Side-chain requirements of a minibinder for a Pacificibacter CAP domain protein

A histidine set in a helix, beside a run of β-strand, marks the binding site on the target, a CAP domain-containing protein from Pacificibacter. All structures and binding effects described here are predictions from modelled interfaces, and none is a measurement.

Target sequence: MLKKTLMGLCAALSLTACQSQTGVGFAQPVPVQVGGVNTAVAAEGEVLAAVNAERASYGLQPLVYNGLLTRAARAHVEDMVRTGIFSHTGSNGGTAADRARHVGYQYCIVGENISMGHASIQAAVQGWMASKGHRDNILNRRFNEIGIGIGEGGRYVTDFGSRC

Starting binder, 87 residues: MKLKIEEIVLELGKDNVSLSVKLIDEDTGKKLFMSGKLIEAGSDKDPLKDYKENALEFVEEFIDDNDVEATVEEKDGKKTITLKEIE

That histidine is His134. The binder's third strand pairs with the target backbone from Cys108 to Met116, while its first helix lies against target residues Lys132, Gly133 and Asp136. Every residue named below 70 belongs to the binder, and every one above 80 to the target. Each step mutates the parent, the best design so far.

Step 1. Lys30Met, Ile39Glu and Glu40Trp alter the third strand, and Asp44Tyr the following loop. Lys30 hydrogen-bonds to the Gly117 backbone, Ile39 rests on Ala97, and both acids form salt bridges with Arg142. The predicted verdict is a loss. Glu39 gains a hydrogen bond to Thr95 and Trp40 lies on Cys108 and Ile109, but these probably cannot repay the loss of both salt bridges and the Gly117 bond.

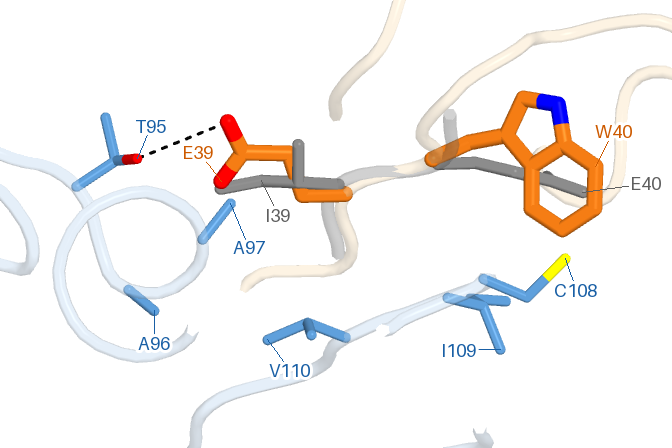
Ile39Glu and Glu40Trp near Thr95, Ala97 and Ile109, with the old binder superposed, old side chains gray, new ones orange and target residues blue. In every panel, a dashed line is a polar contact in that particular model; the text counts only contacts that most of the models share.

Step 2. Asn54Leu replaces a helix residue that touches Lys132 and hydrogen-bonds to Asp136. Against the parent, it likely loses on predicted binding. Leucine reaches both neighbours but cannot make the bond, suggesting that this charged patch prefers a polar partner.

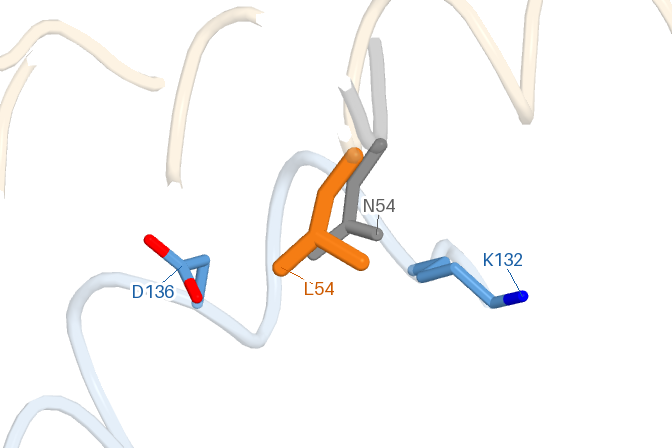
Asn54Leu beside target Lys132 and Asp136.

Step 3. Met34Glu changes a strand residue lying on His118, Gly127 and Trp128, and Tyr51Arg a helix residue touching Asp136 and bonded to the Gly133 backbone. The variant is modelled as the weaker binder. Glu34 adds a hydrogen bond to His118 and Arg51 one to Asn137, but placing a carboxylate against tryptophan may cost more than these return.

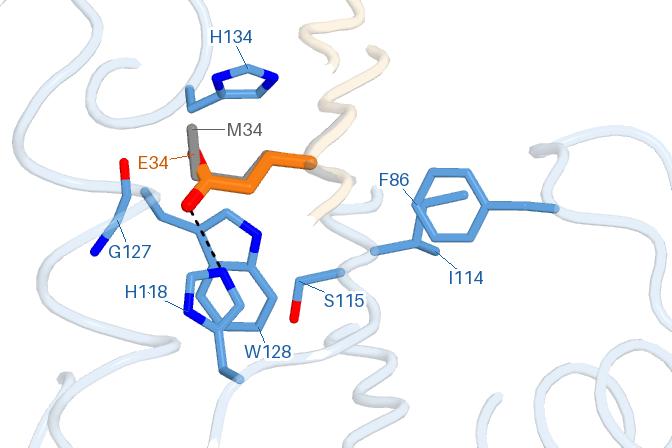
Met34Glu among target His118, Gly127 and Trp128.

Step 4. Leu38Phe enlarges a strand residue resting on Ile109 and Phe143, while Asp50Tyr replaces a helix residue grazing Asp136. The pair reads as a predicted gain and becomes the parent. Phe38 keeps both hydrophobic partners, Tyr50 remains peripheral, and Tyr51 shifts its hydrogen bonding from Gly133 to Asp136 and Asn137. Fuller packing or removal of an acid near Asp136 could each contribute.

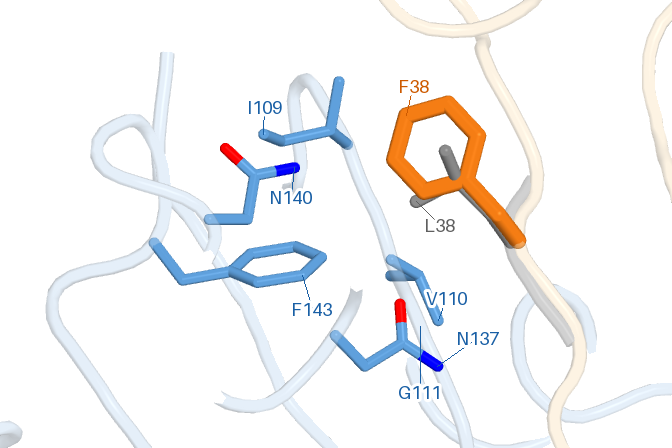
Leu38Phe beside target Ile109 and Phe143.

Step 5. Asp44Gln alters a loop residue now only brushing Arg142, and Glu57Val a helix residue salt-bridged to Lys132. With both, predicted association seems to deteriorate sharply. Gln44 hydrogen-bonds to Arg142, but Val57 scarcely reaches Lys132, making the broken ion pair a plausible cause.

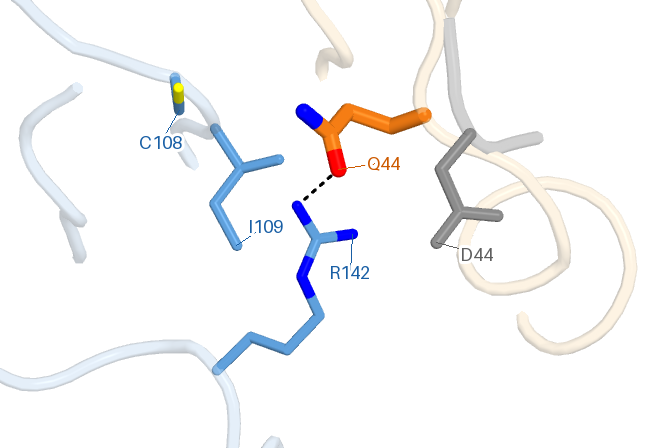
Asp44Gln near target Arg142 and Ile109.

Step 6. Val21Gln changes a second-strand contact with His134, and Phe38Lys the ring on Ile109 and Phe143. When both are made, computed binding falls steeply. Gln21 bonds to Ser131, while Lys38 turns to Asp136 and Asn137, and Tyr51 loses its bonds to those residues. Abandoning the hydrophobic patch and disturbing Tyr51 probably outweigh the new polar contacts.

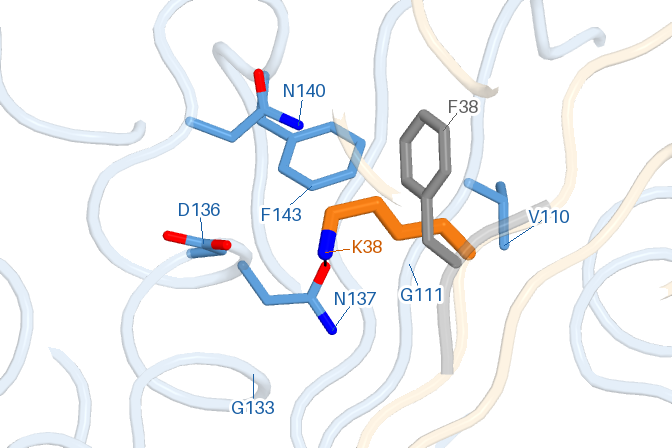
Phe38Lys near target Asp136, Asn137 and Phe143.

Step 7. Phe58Arg replaces a helix residue lying against Ser131 and His134. The computed verdict is a loss. Arginine only skims Ser131, so it gives up the ring's packing and may also be unwelcome near the positive Lys132.

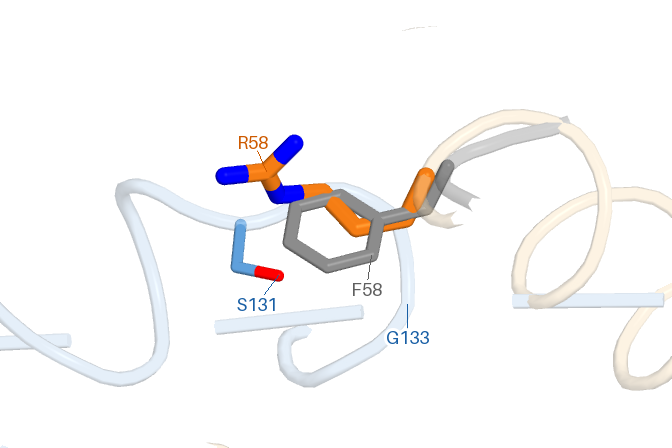
Phe58Arg near target Ser131 and Gly133, with the old binder superposed.

Step 8. Asn54Arg again changes the residue that touches Lys132 and bonds to Asp136. It is expected to bind far less well than the parent. Arg54 forms a salt bridge with Asp136 but comes close to the like charge of Arg135. Together with the leucine result, this suggests that the position suits a compact, neutral hydrogen-bonding group.

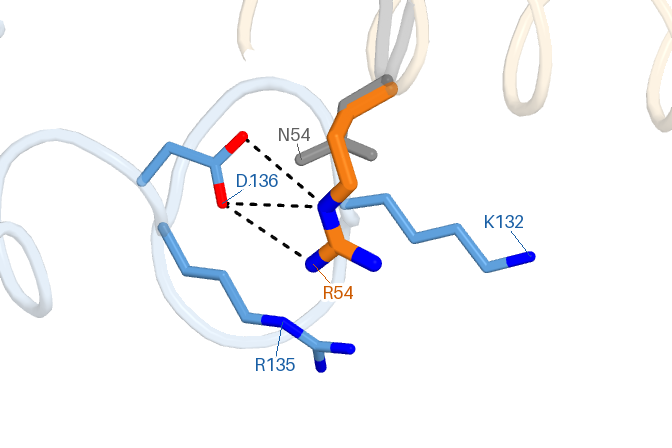
Asn54Arg among target Lys132, Arg135 and Asp136.

Step 9. Lys22Glu, Gly36Thr, Lys37Leu and Phe58Glu enter together. Lys22 has no steady target contact, Gly36 lightly meets Asn113, Asn137 and their neighbours, Lys37 lies on His88, and Phe58 on Ser131 and His134. The variant is the stronger binder in prediction and becomes the parent. Thr36 hydrogen-bonds to Asn113 and Asn137, and through its backbone to His88 and His134. Glu58 bonds to Ser131 and the backbone of Lys132 and Gly133, and Glu61 gains a salt bridge with Lys132. Leu37 retains the old contacts and Glu22 makes none. The added hydrogen bonds plausibly explain the gain, although no mutation is isolated.

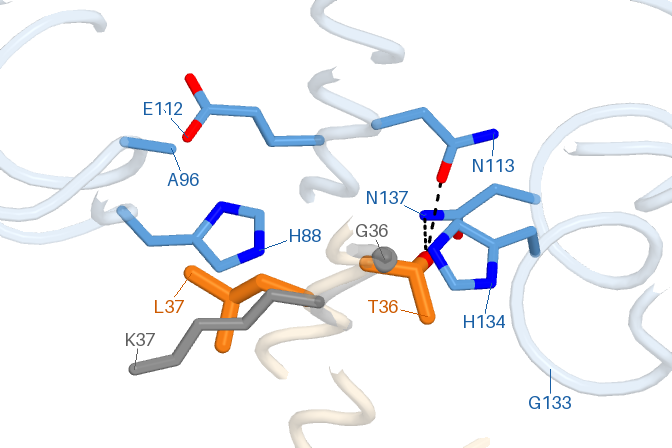
Lys37Leu and Gly36Thr near target His88, Asn113, His134 and Asn137.

Step 10. Thr36Val swaps the hydroxyl of the residue bonded to Asn113 and Asn137 for a methyl, and Phe38Gln replaces the ring on Ile109 and Phe143. This amounts to a large predicted loss. Val36 keeps only its backbone hydrogen bonds, while Gln38 leaves the hydrophobic patch for Asn137. Each position appears to receive the chemistry that suits the other.

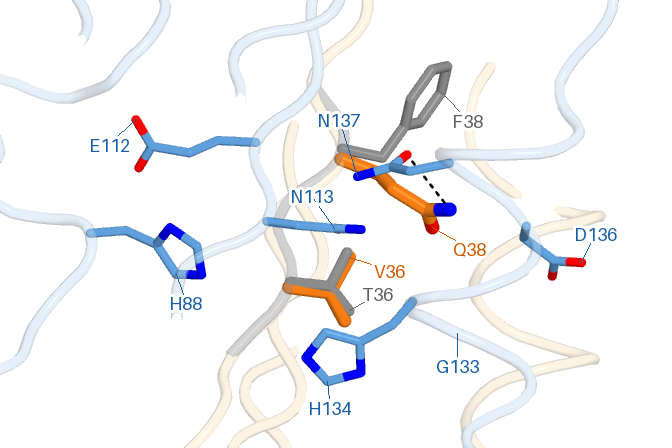
Thr36Val and Phe38Gln near target Asn113, His134 and Asn137.

Step 11. Phe33Tyr, Met34Ser, Thr36Asn and Tyr51His are combined. Phe33 covers Phe86 and Met116, Met34 touches Ser115, Gly127, Trp128 and His134, Thr36 bonds to Asn113 and Asn137, and Tyr51 to Asp136, Asn137 and Asn140. Modelled association seems to weaken. Tyr33 preserves its contacts, but Ser34 reaches only His134, Asn36 loses both asparagine bonds, and His51 bonds only to Asn140. The cost may be spread across these losses.

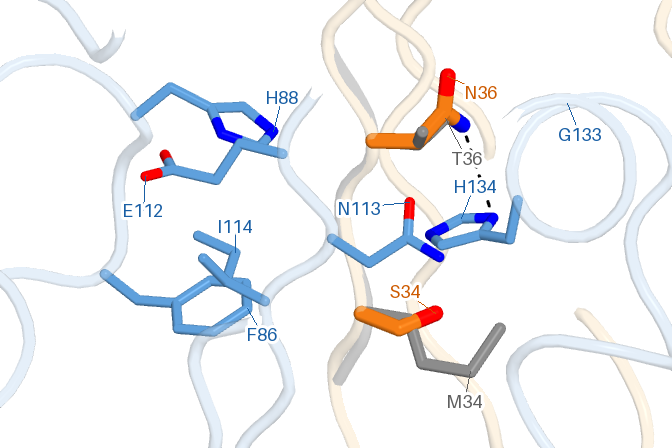
Thr36Asn and Met34Ser near target Asn113, Ile114 and His134.

Step 12. Leu19Lys changes a second-strand residue now just grazing Ser131, Gly133 and His134, and Lys30Asn one resting on His118. Making both sends predicted binding sharply down. Lys19 bonds to Ser131, but Glu58 loses its bond to Gly133 and Asn30 has no steady contact. The new lysine may disturb the Glu58 network, though these modest changes do not fully explain so large a drop.

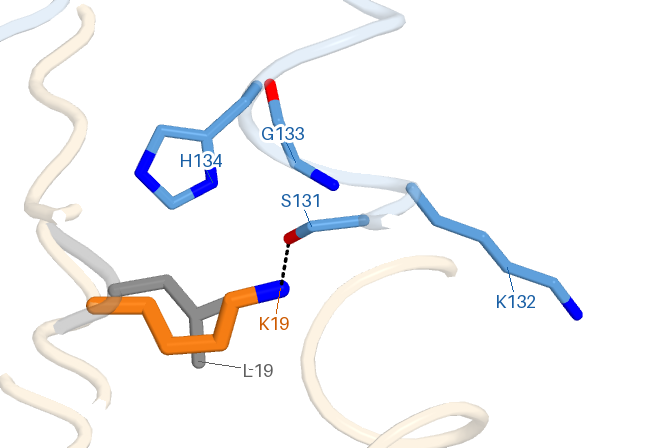
Leu19Lys near target Ser131, Gly133 and His134.

Step 13. Ala41Trp enlarges a loop residue that touches Tyr107 and pairs with the Cys108 backbone, while Glu58Arg reverses the charge of the residue bonded to Ser131, Lys132 and Gly133. The predicted verdict is a heavy loss. No reliable pose emerges, so the new contacts are unknown. Crowding at position 41 and repulsion from Lys132 are both possible.

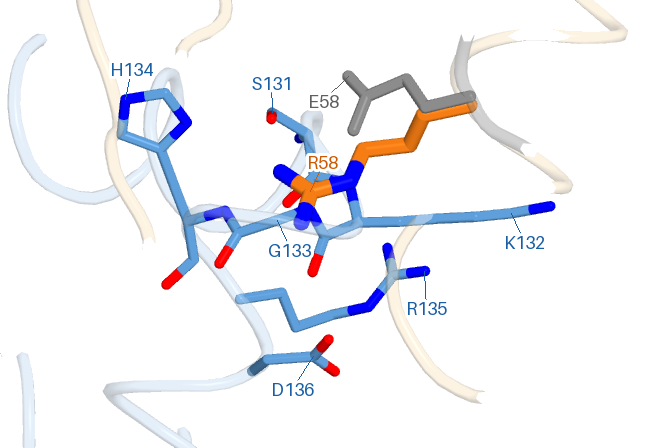
Glu58Arg near target Ser131, Lys132 and Arg135, with the variant laid onto the parent's pose.

Step 14. Leu32Glu, at a strand position loosely touching Met116 and Gly127, joins Phe33Tyr, Met34Ser and Thr36Asn, whose parent contacts are those of step 11. Against the parent, the set likely loses by a wide margin in predicted binding. Glu32 bonds to His118, Tyr33 keeps its partners, and Asn36 bonds to the Gly133 backbone. Ser34 again leaves Trp128 and Asn36 again misses Asn113 and Asn137, which may account for part of the loss.

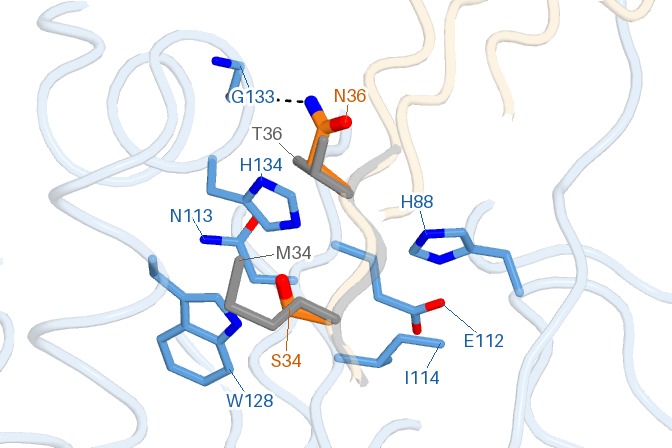
Thr36Asn and Met34Ser near target Asn113, Trp128 and His134, with the old binder superposed.

Step 15. Leu37Ile and Ala41Pro alter residues whose backbones pair with Glu112 and Cys108, and whose side chains touch His88 and Tyr107, respectively. The variant is modelled as a much weaker binder. The pose shifts: Ile37 moves onto Ile109 and Phe143, Leu32 takes over Phe33's pairing with Met116, and Pro41 loses steady contact. Proline lacks an amide hydrogen, which may help unseat the strand.

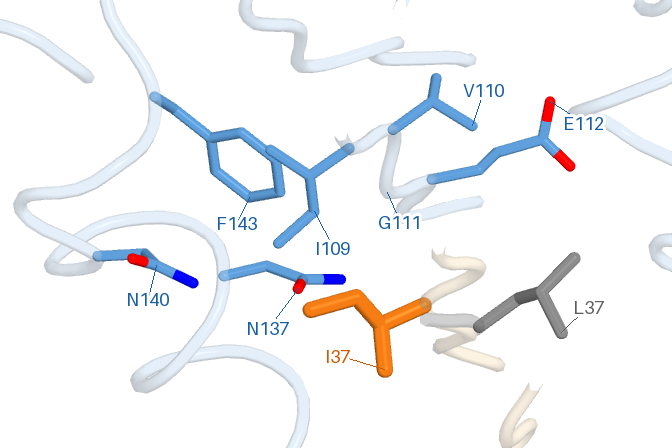
Leu37Ile near target Ile109, Glu112 and Phe143.

Step 16. Ser43Ile changes a loop residue with no steady target contact. It emerges as a predicted gain and becomes the parent. Ile43 has no steady contact either, so the interface does not explain the result, although an effect on loop conformation is conceivable.

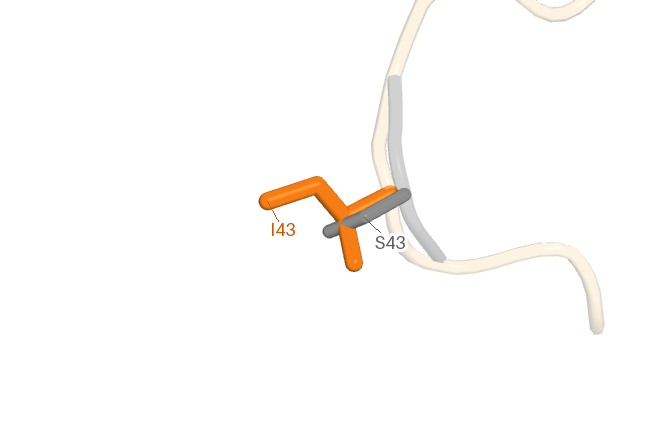
Ser43Ile, with no target residue close enough to be drawn.

Step 17. Lys31Tyr changes a strand residue without a steady partner, and Met34Ser the one lying on Ser115, Gly127, Trp128 and His134. Predicted association seems to deteriorate greatly. Tyr31 lands on Gly117 and His118, Leu32 pairs with Met116, and Ser34 with Ile114. The strand appears to slip by one residue, perhaps partly because methionine no longer holds it.

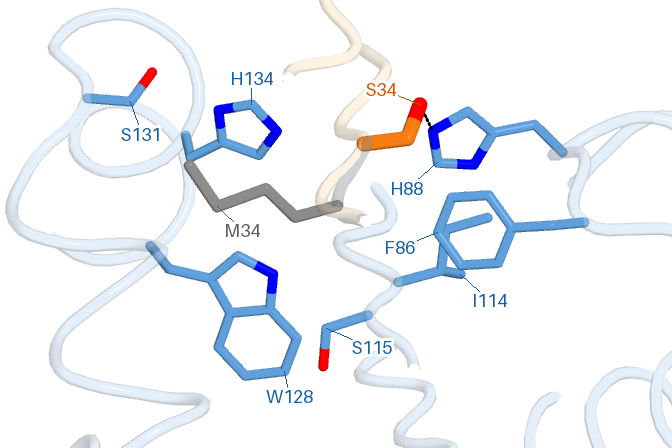
Met34Ser near target Phe86, His88 and Ile114.

Step 18. Glu40Asn replaces the strand residue salt-bridged to Arg142. When it is made, computed binding drops steeply. The binder adopts a different pose, with Asn40 bonded to the backbones of Tyr107 and Cys108. This single mutation suggests that the ion pair helps fix the strand's position.

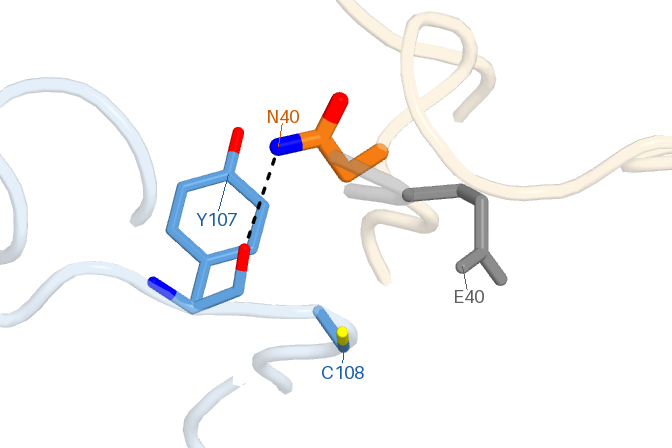
Glu40Asn beside target Tyr107 and Cys108, with the old binder superposed.

The best design is that of step 16, carrying Lys22Glu, Gly36Thr, Lys37Leu, Leu38Phe, Ser43Ile, Asp50Tyr and Phe58Glu. Its interface is modelled with confidence, and it is predicted to bind far better than the starting design.

Final sequence: MKLKIEEIVLELGKDNVSLSVELIDEDTGKKLFMSTLFIEAGIDKDPLKYYKENALEEVEEFIDDNDVEATVEEKDGKKTITLKEIE

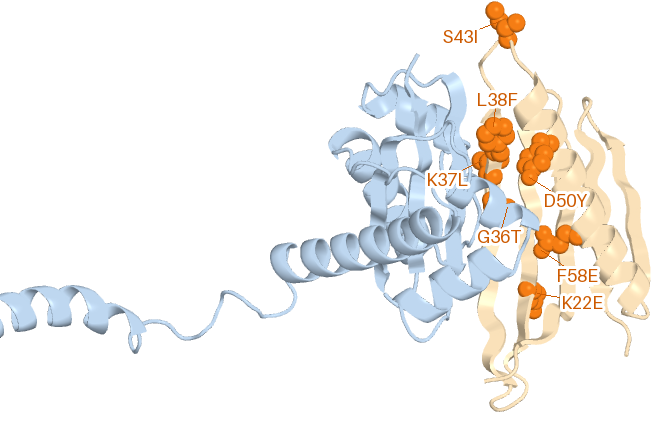
The final complex, with the target pale blue, the binder pale orange and side chains differing from the start as orange spheres.

For this target, the predictions favor a binder strand held in register from Phe33 to Ala41, with side chains matched to each patch. Hydrophobic residues suit position 33 against the target's Phe86 and Met116, position 34 against Trp128, and position 38 against Ile109 and Phe143. Threonine at 36 supplies a hydroxyl for Asn113 and Asn137, and glutamate at 40 pairs with Arg142. On the binder's helix, they favor Tyr51 and the neutral Asn54 against Asp136, with glutamates at 57, 58 and 61 around Ser131 and Lys132.

They argue against arginine at 54 or 58, leucine at 54, and removing the charge at 40. Less firmly, because these mutations come in groups, they disfavor polar residues at 34 or 38, and proline or great bulk at 41. A new hydrogen bond seldom appears to compensate for lost hydrophobic packing or a broken salt bridge.